Target, the protein ArsC: MSEKPSVLFVCVHNAGRSQMAAAWLAHLAGDRIEVRSAGSAPADQVNPAAVMAMREAGIDITAETPKVLTIDAVKASDVCITMGCGDTCPVFPGKRYIDWPLEDPSGRDIEAVRPIRDEIKKLVENLIEEIAPTNPKRTV

Starting antibody Fv: VH: QVQLVQSGAEVKKPGASVKVSCKASGYTSLQDYVHWVRQAPGQGLEWMGYILPANGRAKYNEKFKGKATMTSDTSASTAYMELSSLRSDDTAVYYCARQTFLDTSRLYWGQGTTVTVSS VL: DIVMTQSPSTLSASVGDRVTITCKASQSVFGILAWYQQKPGKAPKLLISDATTLQSGVPSRFSGSGSGTEFTLTISSLQPDDFATYFCQQHRPGRWTFGQGTKLEIK

Modelled complex:
């Protein structure tokens, strides 16, 4: 059994939103949180605009490959976060499910992606405070 | 425990607008959803949408797009729902409901706000 | 959208009866379903969440069952305080939908 919380980010393509969210969480939480991402219909590659936007923040996601959402990934995760519109994530007892309303970065240029990247950072910071706070007395 | 207190009843004329508030007290998270639900006289419950205070974004039931605007003031722990261009068929009780972060079964309801639209 | 359909729309029963209200979802809501009681002029009262979890202060004569697309609220021995309208709700965070309601009337 792992005391470390685990988070699965899901979007349609696993090329933009879920990749940026996973990268932010790994960067900001380090080894305190296990991070996964997946797509219901994964693209061939990570969105180049998302790669550029994360690089501007000092985070390299060029090695990431979009991957298909599996039942096993959901079962292995404590928290499943869908990003925008999906009811595609399977639901199991004892798992936590969140939907984040976010713009889709597909086909958008870097200037449109930057605000999405920064919005995701803020959401991830709030998530970390809830599931792995530096002061555990906050959880009720 | 979370308690939700909504603003008082409103009587409006057609064409006016109304802004209902929903203030939370007790322990809350910016990741909690604040949902809005309508109940017209003698009718069932209709989900209008939600706002996520963490990023200030709302998701609307298509029926209410353009009619309802949902906002939040995180410093005041208050969510708002504004109805524009009121018509007599907007007469209803409007509820806010908070869905707790990471526990979808924790649902807290406000007492409801009656909005009456009459000529 | 997930459509929630309750049956029956109206149910007449006597004190002491066992009553059953059914809620069908147009697609699986897994176990993320709630039951509410509402009396005239009052806010809905949550009875059951996650299909089977009885809320604090709710009498044990209320129970919920089901998963996937079919769910049942049961009142094992109807009391006078139980005459009300009952709603089911799928309560996934991204979008809520409610059943149309079941009015439980005294026979």
């Amino acid at each position: 059994m792992s005391e470390k919380p685990s988070v699965l980010f899901v979007c349609v393509h696993n090329a933009g939103r879920s990749q940026m969210a996973a990268a932010w969480l790994a960067h900001l939480a380090g080894d305190r949180i296990e991070v996964r991402s997946a797509g219901s219909a994964p693209a061939d590659q990570v969105n180049p605009a998302a790669v550029m936007a994360m690089r501007e923040a000092g985070i390299d996601i060029t090695a990431e490959t979009p991957k298909v959402l599996t039942i096993d990934a959901v079962k292995a995760s404590d928290v499943c976060i869908t990003m925008g519109c999906g009811d595609t994530c399977p639901v199991f007892p004892g798992k936590r499910y969140i939907d984040w309303p976010l713009e889709d970065p597909s086909g958008r240029d870097i200037e449109a992606v930057r605000p999405i990247r920064d919005e995701i950072k803020k959401l991830v910071e709030n998530l970390i405070e809830e599931i792995a706070p530096t002061n555990p007395k906050r959880t009720v | 425990q979370v308690q939700l207190v909504q603003s008082g009843a409103e009587v409006k004329k057609p064409g006016a607008s109304v802004k209902v508030s929903c203030k939370a007290s007790g322990y809350t998270s910016l990741q909690d959803y604040v949902h809005w639900v309508r109940q017209a006289p003698g009718q069932g419950l209709e989900w209008m949408g939600y706002i996520l205070p963490a990023n200030g974004r709302a998701k609307y039931n298509e029926k209410f797009k353009g009619k309802a605007t949902m906002t939040s003031d995180t410093s005041a722990s208050t969510a708002y729902m504004e109805l524009s261009s009121l018509r007599s068929d907007d007469t209803a009780v409007y509820y806010c409901a908070r869905q707790t972060f990471l526990d979808t079964s924790r649902l807290y309801w406000g007492q409801g706000t009656t909005v009456t639209v009459s000529s | 959208d997930i459509v929630m359909t309750q049956s029956p729309s109206t149910l007449s029963a006597s004190v002491g009866d066992r009553v059953t209200i059914t809620c069908k979802a147009s697609q699986s809501v897994f176990g993320i379903l709630a039951w509410y009681q509402q009396k005239p002029g009052k806010a809905p009262k949550l009875l059951i969440s996650d299909a089977t979890t009885l809320q604090s202060g709710v009498p044990s004569r209320f129970s919920g069952s089901g998963s996937g697309t079919e769910f049942t609220l049961t009142i094992s021995s109807l009391q006078p305080d139980d005459f009300a309208t009952y709603f089911c709700q799928q309560h996934r965070p991204g979008r809520w939908t409610f059943g149309q309601g079941t009015k439980l009337e005294i026979k």

The site centred on an ArsC strand, Arg96 to Trp100, with its flanking loops and the helix carrying Glu119 to Ile131. Target residues appear without a prefix, while H: and L: mark the antibody's heavy and light chains, each numbered sequentially. All structures and changes in binding came from a structure prediction model's assessment of each interface, not from measurement.

## H:S29D

The CDR-H1 mutation H:S29D scored below the starting design. H:Ser29 had hydrogen-bonded to Glu130. The model could not place the mutant reliably, but an aspartate there would probably face repulsion from the glutamate.

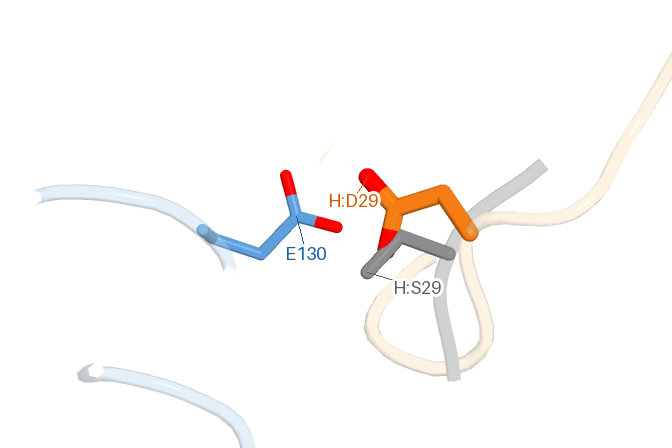
H:S29D overlaid on the earlier pose near Glu130, with the old side chain gray, the new one orange and the target blue. Only one of the repeated predictions is pictured each time, with dashes for its possible hydrogen bonds; only those that persist from model to model count as bonds in the text.

## H:F101I

In CDR-H3, H:F101I underperformed in silico. The ring of H:Phe101 had rested against Ile98, Leu127 and Glu130, bridging strand and helix. No dependable pose emerged for isoleucine, which is also hydrophobic but branches near the backbone and may have fitted poorly.

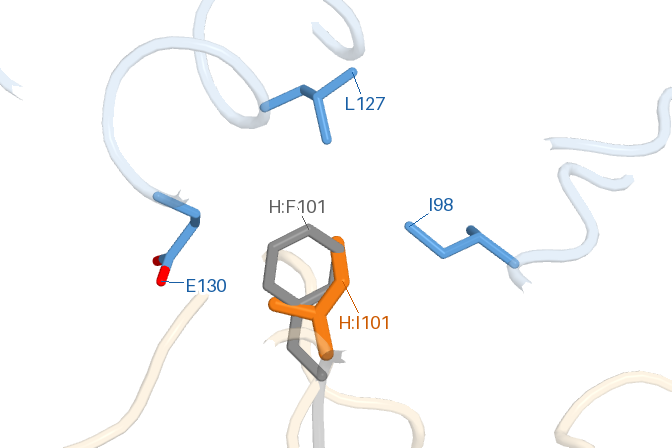
H:F101I beside Ile98, Leu127 and Glu130.

## H:R57K

The CDR-H2 mutant H:R57K was predicted to bind worse. H:Arg57 had lain against Pro101 and formed a salt bridge with Glu119. Lysine's placement was uncertain, but the result suggested that positive charge alone could not replace arginine's broad guanidinium group.

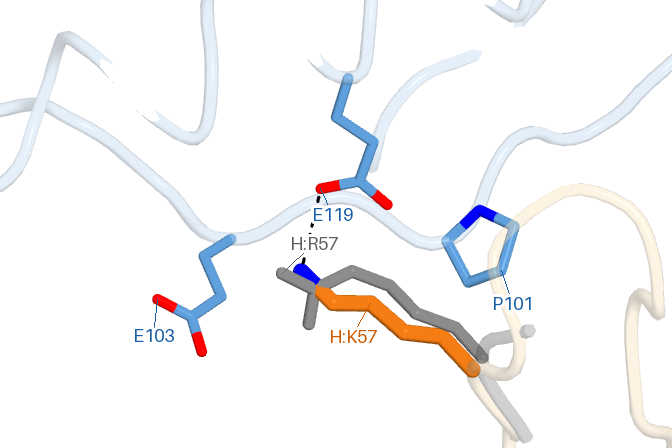
H:R57K with Pro101, Glu103 and Glu119.

## H:F101K

H:F101K scored far below the starting design. The mutant's contacts were unresolved, though burying a charge where the ring had met Ile98 and Leu127 was probably costly, even with Glu130 nearby.

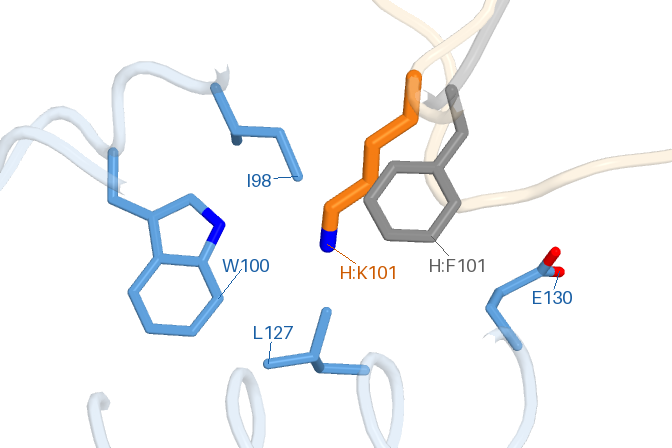
H:F101K overlaid on the earlier pose, among Ile98, Trp100, Leu127 and Glu130.

## L:R92Y

With L:R92Y in CDR-L3, the antibody was much less likely to bind, by the model. L:Arg92 had contacted Asp87 and Val91 and hydrogen-bonded to the Cys89 backbone. The mutant had no trustworthy pose; a rigid, neutral tyrosine presumably could not reproduce that arrangement.

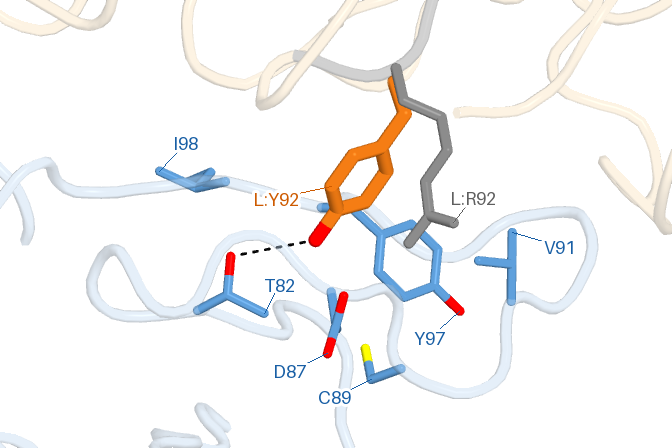
L:R92Y near Asp87, Cys89, Val91 and Tyr97.

## H:Y27G and H:A54Y

Together, H:Y27G in CDR-H1 and H:A54Y in CDR-H2 greatly underperformed in silico. H:Tyr27 had made no consistent target contact, and H:Ala54 had only grazed Leu123 and Asn126. Glycine may have loosened its loop, or tyrosine crowded the helix, but the pose was uncertain and neither mutation was tested alone.

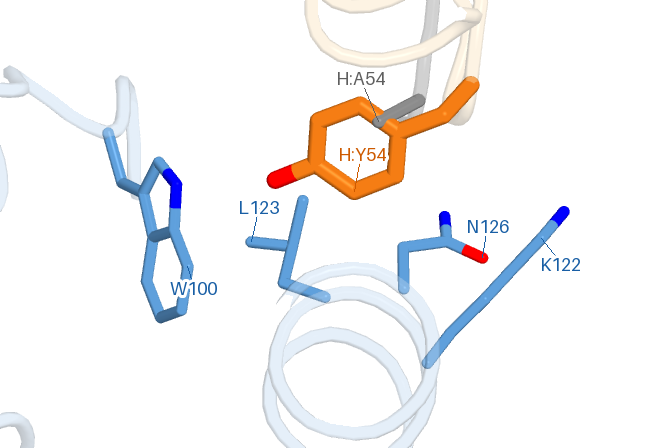
H:A54Y overlaid on the earlier pose, near Trp100, Lys122, Leu123 and Asn126.

## H:L30I and H:F101D

Pairing H:L30I with H:F101D gave worse predicted binding. H:Leu30, in CDR-H1, had just brushed Asn126, whereas H:Phe101 had covered Ile98, Leu127 and Glu130. A carboxylate beside nonpolar residues and a glutamate seemed the likelier problem, although this double mutant, lacking a reliable structure, could not establish that.

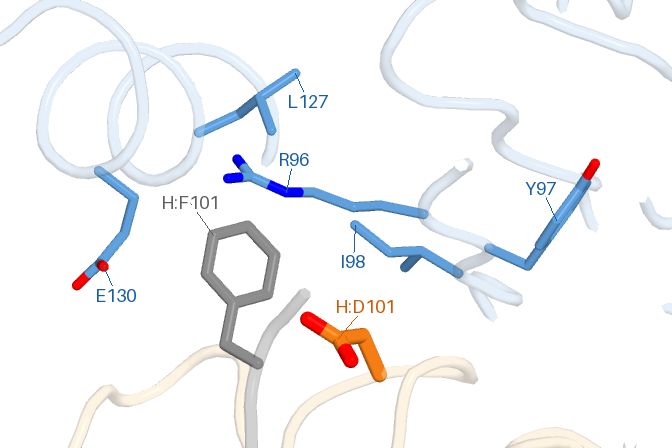
H:F101D overlaid on the earlier pose, with Arg96, Ile98, Leu127 and Glu130.

## H:Q31H

H:Q31H, in CDR-H1, scored about level with the starting design and was not kept. H:Gln31 had hydrogen-bonded to Trp100 and the Leu123 backbone. Histidine instead leaned on Asn126 and hydrogen-bonded to it, apparently an even exchange of polar contacts.

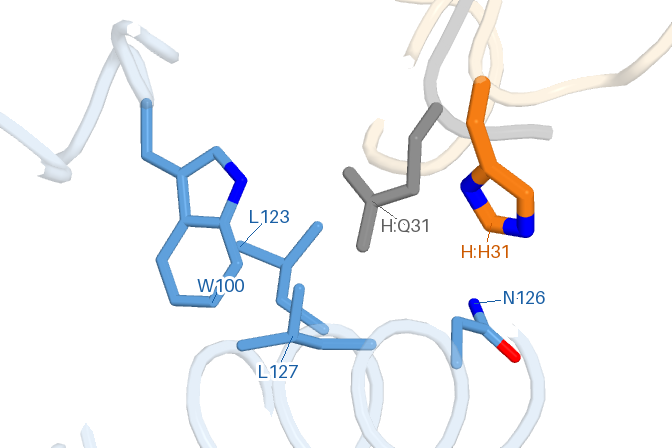
H:Q31H among Trp100, Leu123, Asn126 and Leu127.

## H:A54Y and H:L102Y

The combination of H:A54Y and H:L102Y was less likely to bind, by the model. H:Ala54 had scarcely reached the helix, while H:Leu102 in CDR-H3 had sat against Val79 and Arg96. Either tyrosine might have been too bulky, but no firm pose showed which. Both mutants containing H:A54Y had fared worse, which cast suspicion on it without isolating it.

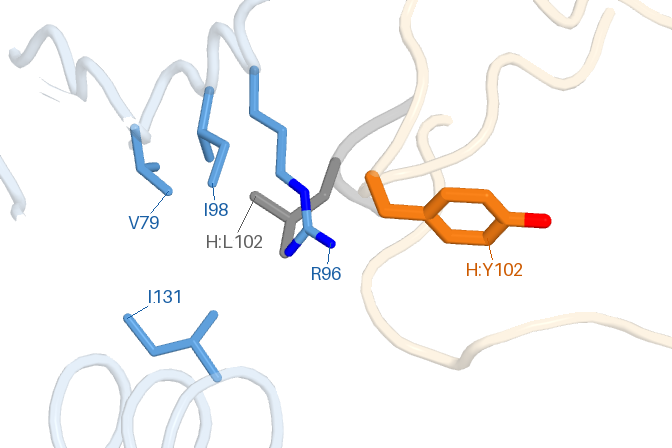
H:L102Y beside Val79, Arg96, Ile98 and Ile131.

## H:Q31F

H:Q31F outperformed the starting antibody in silico and became the working design. Glutamine's hydrogen bonds to Trp100 and the Leu123 backbone gave way to a ring nestled against Trp100, Leu123, Asn126, Leu127 and Glu130. H:Phe101 also gained contact with Ile131. This largely hydrophobic patch between strand and helix seemed to suit a nonpolar ring better than either glutamine or the polar ring of histidine.

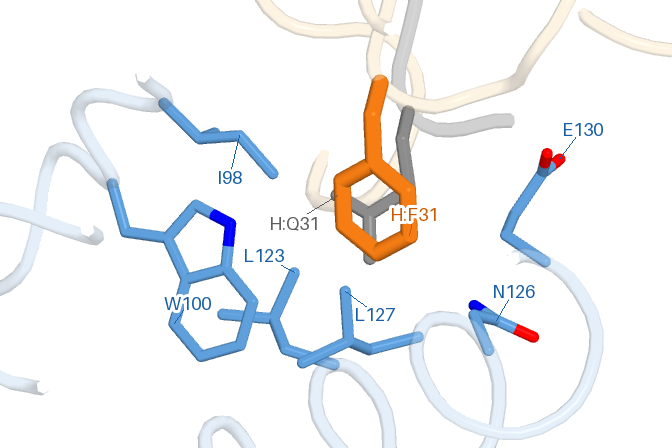
H:Q31F among Ile98, Trp100, Leu123, Asn126, Leu127 and Glu130.

## H:Y50R and H:R57N

The CDR-H2 double mutant H:Y50R with H:R57N scored below the working design. H:Tyr50 had hydrogen-bonded to Asp99 and touched Pro101; arginine made only a salt bridge to Asp99. H:Asn57 still met Pro101 and bonded to its backbone, but replaced the Glu119 salt bridge with a hydrogen bond. Meanwhile H:Asn55 lost its own bond to the Pro101 backbone. The new polar links apparently did not repay those losses.

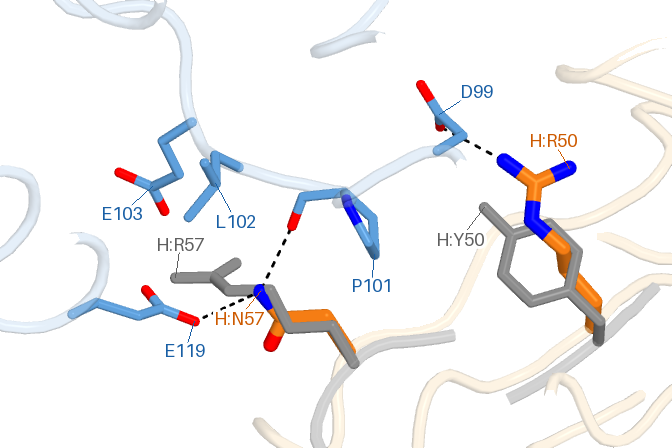
H:R57N and H:Y50R with Asp99, Pro101 and Glu119.

## H:N55V and L:G94Y

Predicted binding was worse with H:N55V in CDR-H2 plus L:G94Y in CDR-L3. Valine contacted Trp100, Pro101 and Leu123 but gave up asparagine's hydrogen bonds to Glu119 and the Pro101 backbone. L:Gly94 had hardly met Asp99, whereas tyrosine spread across Thr82, Gly86, Val91, Tyr97 and Asp99. Elsewhere, H:Leu52 and H:Arg57 lost packing against Pro101, and H:Arg57 against Glu119 too. Disturbing CDR-H2 may have outweighed the added contact.

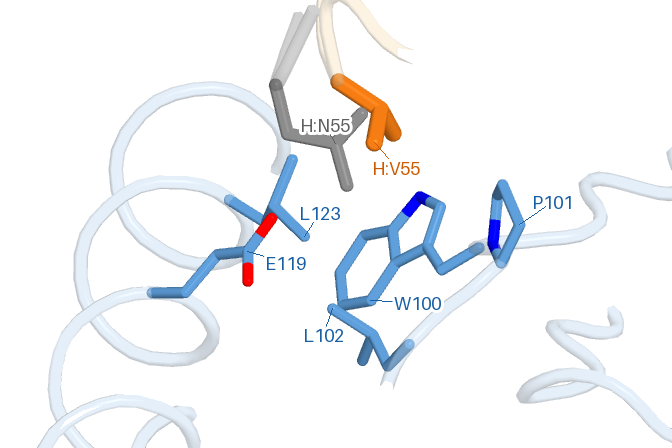
H:N55V near Trp100, Pro101, Glu119 and Leu123.

## H:L102R

H:L102R scored above the working design and was carried forward alongside H:Q31F. Just before this mutation, H:Leu102 had hydrogen-bonded through its backbone to Arg96. The new arginine made only glancing contact with that residue, so the contacts did not explain the gain.

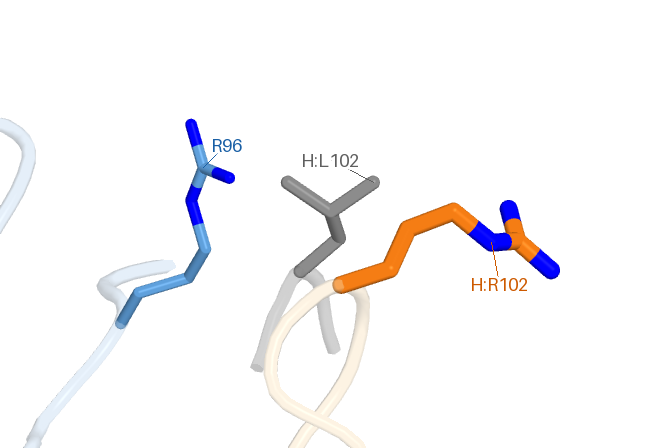
H:L102R beside Arg96.

## H:Y33Q and H:T104S

Adding H:Y33Q in CDR-H1 and H:T104S in CDR-H3 made binding more likely, by the model, and both joined the working design. H:Tyr33 had pressed on Ile98 and bonded to the Asp99 backbone, whereas glutamine only skimmed the strand. H:Ser104 hydrogen-bonded to the backbone of Tyr97, a residue threonine had scarcely reached.

Neighbouring contacts changed too. H:Tyr50 gained packing on Asp99 and a bond to its backbone, H:Leu52 reached Ile98, and H:Phe31 lost contact with Glu130. Smaller side chains may have let the loops settle against the strand, but neither mutation could be credited alone.

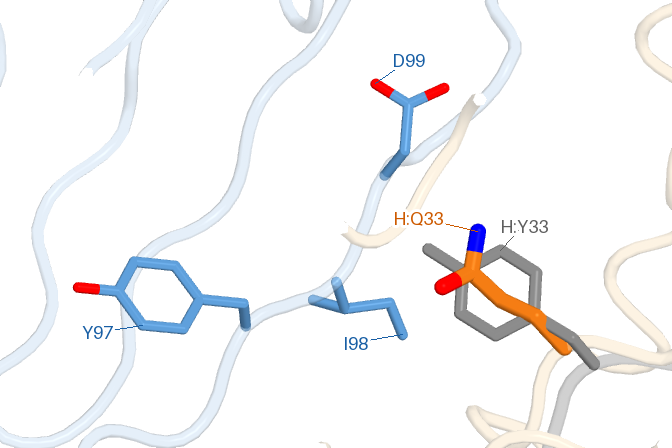
H:Y33Q alongside Tyr97, Ile98 and Asp99.

## H:F101L

H:F101L was predicted to bind about as well as the working design, which kept phenylalanine. The ring had by then contacted Val79, Arg96, Ile98, Leu127, Glu130 and Ile131; leucine retained only Ile98 and Glu130. H:Gln33 gained a bond to the Asp99 backbone and L:Pro93 reached Val91, while both H:Leu52 and L:Pro93 left Ile98. Aromaticity therefore seemed dispensable here. Leucine may have fitted better than isoleucine because it branches farther out, although the two were tested in different backgrounds.

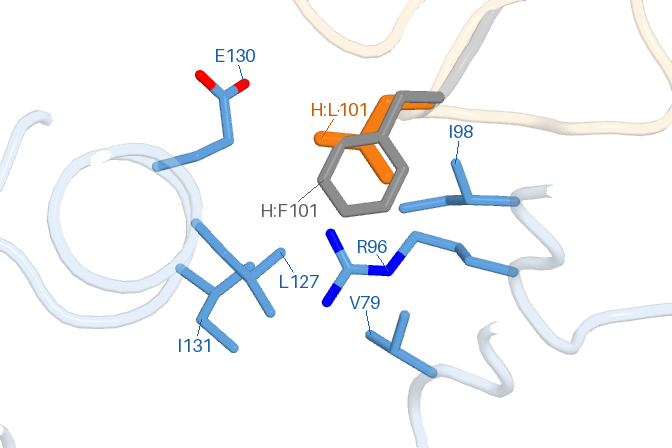
H:F101L among Val79, Arg96, Ile98, Leu127, Glu130 and Ile131.

## L:I32V

In CDR-L1, L:I32V roughly matched the working design in silico and was not adopted. L:Ile32 had touched the target's Val91 and Pro93, and the shorter valine kept only Val91. The extra reach appeared to matter little.

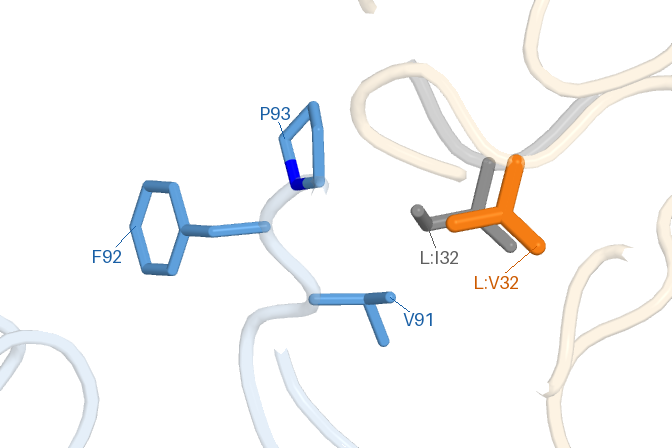
L:I32V beside Val91, Phe92 and Pro93.

## The final design

The best design carried H:Q31F, H:Y33Q, H:L102R and H:T104S. It was predicted to bind far better than the start, with a confidently modelled interface.

Final sequence: VH: QVQLVQSGAEVKKPGASVKVSCKASGYTSLFDQVHWVRQAPGQGLEWMGYILPANGRAKYNEKFKGKATMTSDTSASTAYMELSSLRSDDTAVYYCARQTFRDSSRLYWGQGTTVTVSS VL: DIVMTQSPSTLSASVGDRVTITCKASQSVFGILAWYQQKPGKAPKLLISDATTLQSGVPSRFSGSGSGTEFTLTISSLQPDDFATYFCQQHRPGRWTFGQGTKLEIK

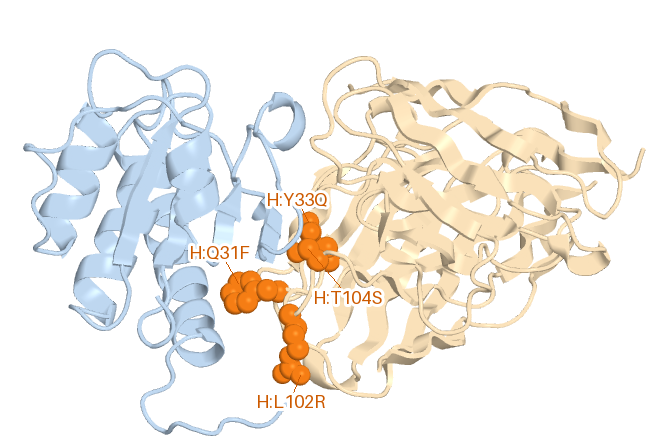
The final complex, with ArsC pale blue, the antibody pale orange and side chains that differ from the start as orange spheres.

## What the predictions favored

The predictions favored hydrophobic side chains between the target's strand and helix: phenylalanine at H:31, and phenylalanine or leucine at H:101, with H:Leu52 covering Ile98, Trp100 and Pro101.

Around that core, they favored specific polar partners. H:Ser29 bonded to Glu130, H:Tyr50 and H:Lys59 engaged Asp99, and H:Asn55 and H:Arg57 held Pro101 and Glu119. L:Arg92 bonded to the backbone at Asp87 and Cys89, while isoleucine or valine at L:32 covered Val91. The model also preferred the smaller pair H:Gln33 and H:Ser104 beside the strand and, for unclear reasons, arginine at H:102.

The changes to avoid, by these predictions, were charge or isoleucine at H:101, aspartate facing Glu130, lysine at H:57 and tyrosine at L:92. Tyrosine at H:54 and the other CDR-H2 replacements also looked unfavorable, though they were seen only in double mutants.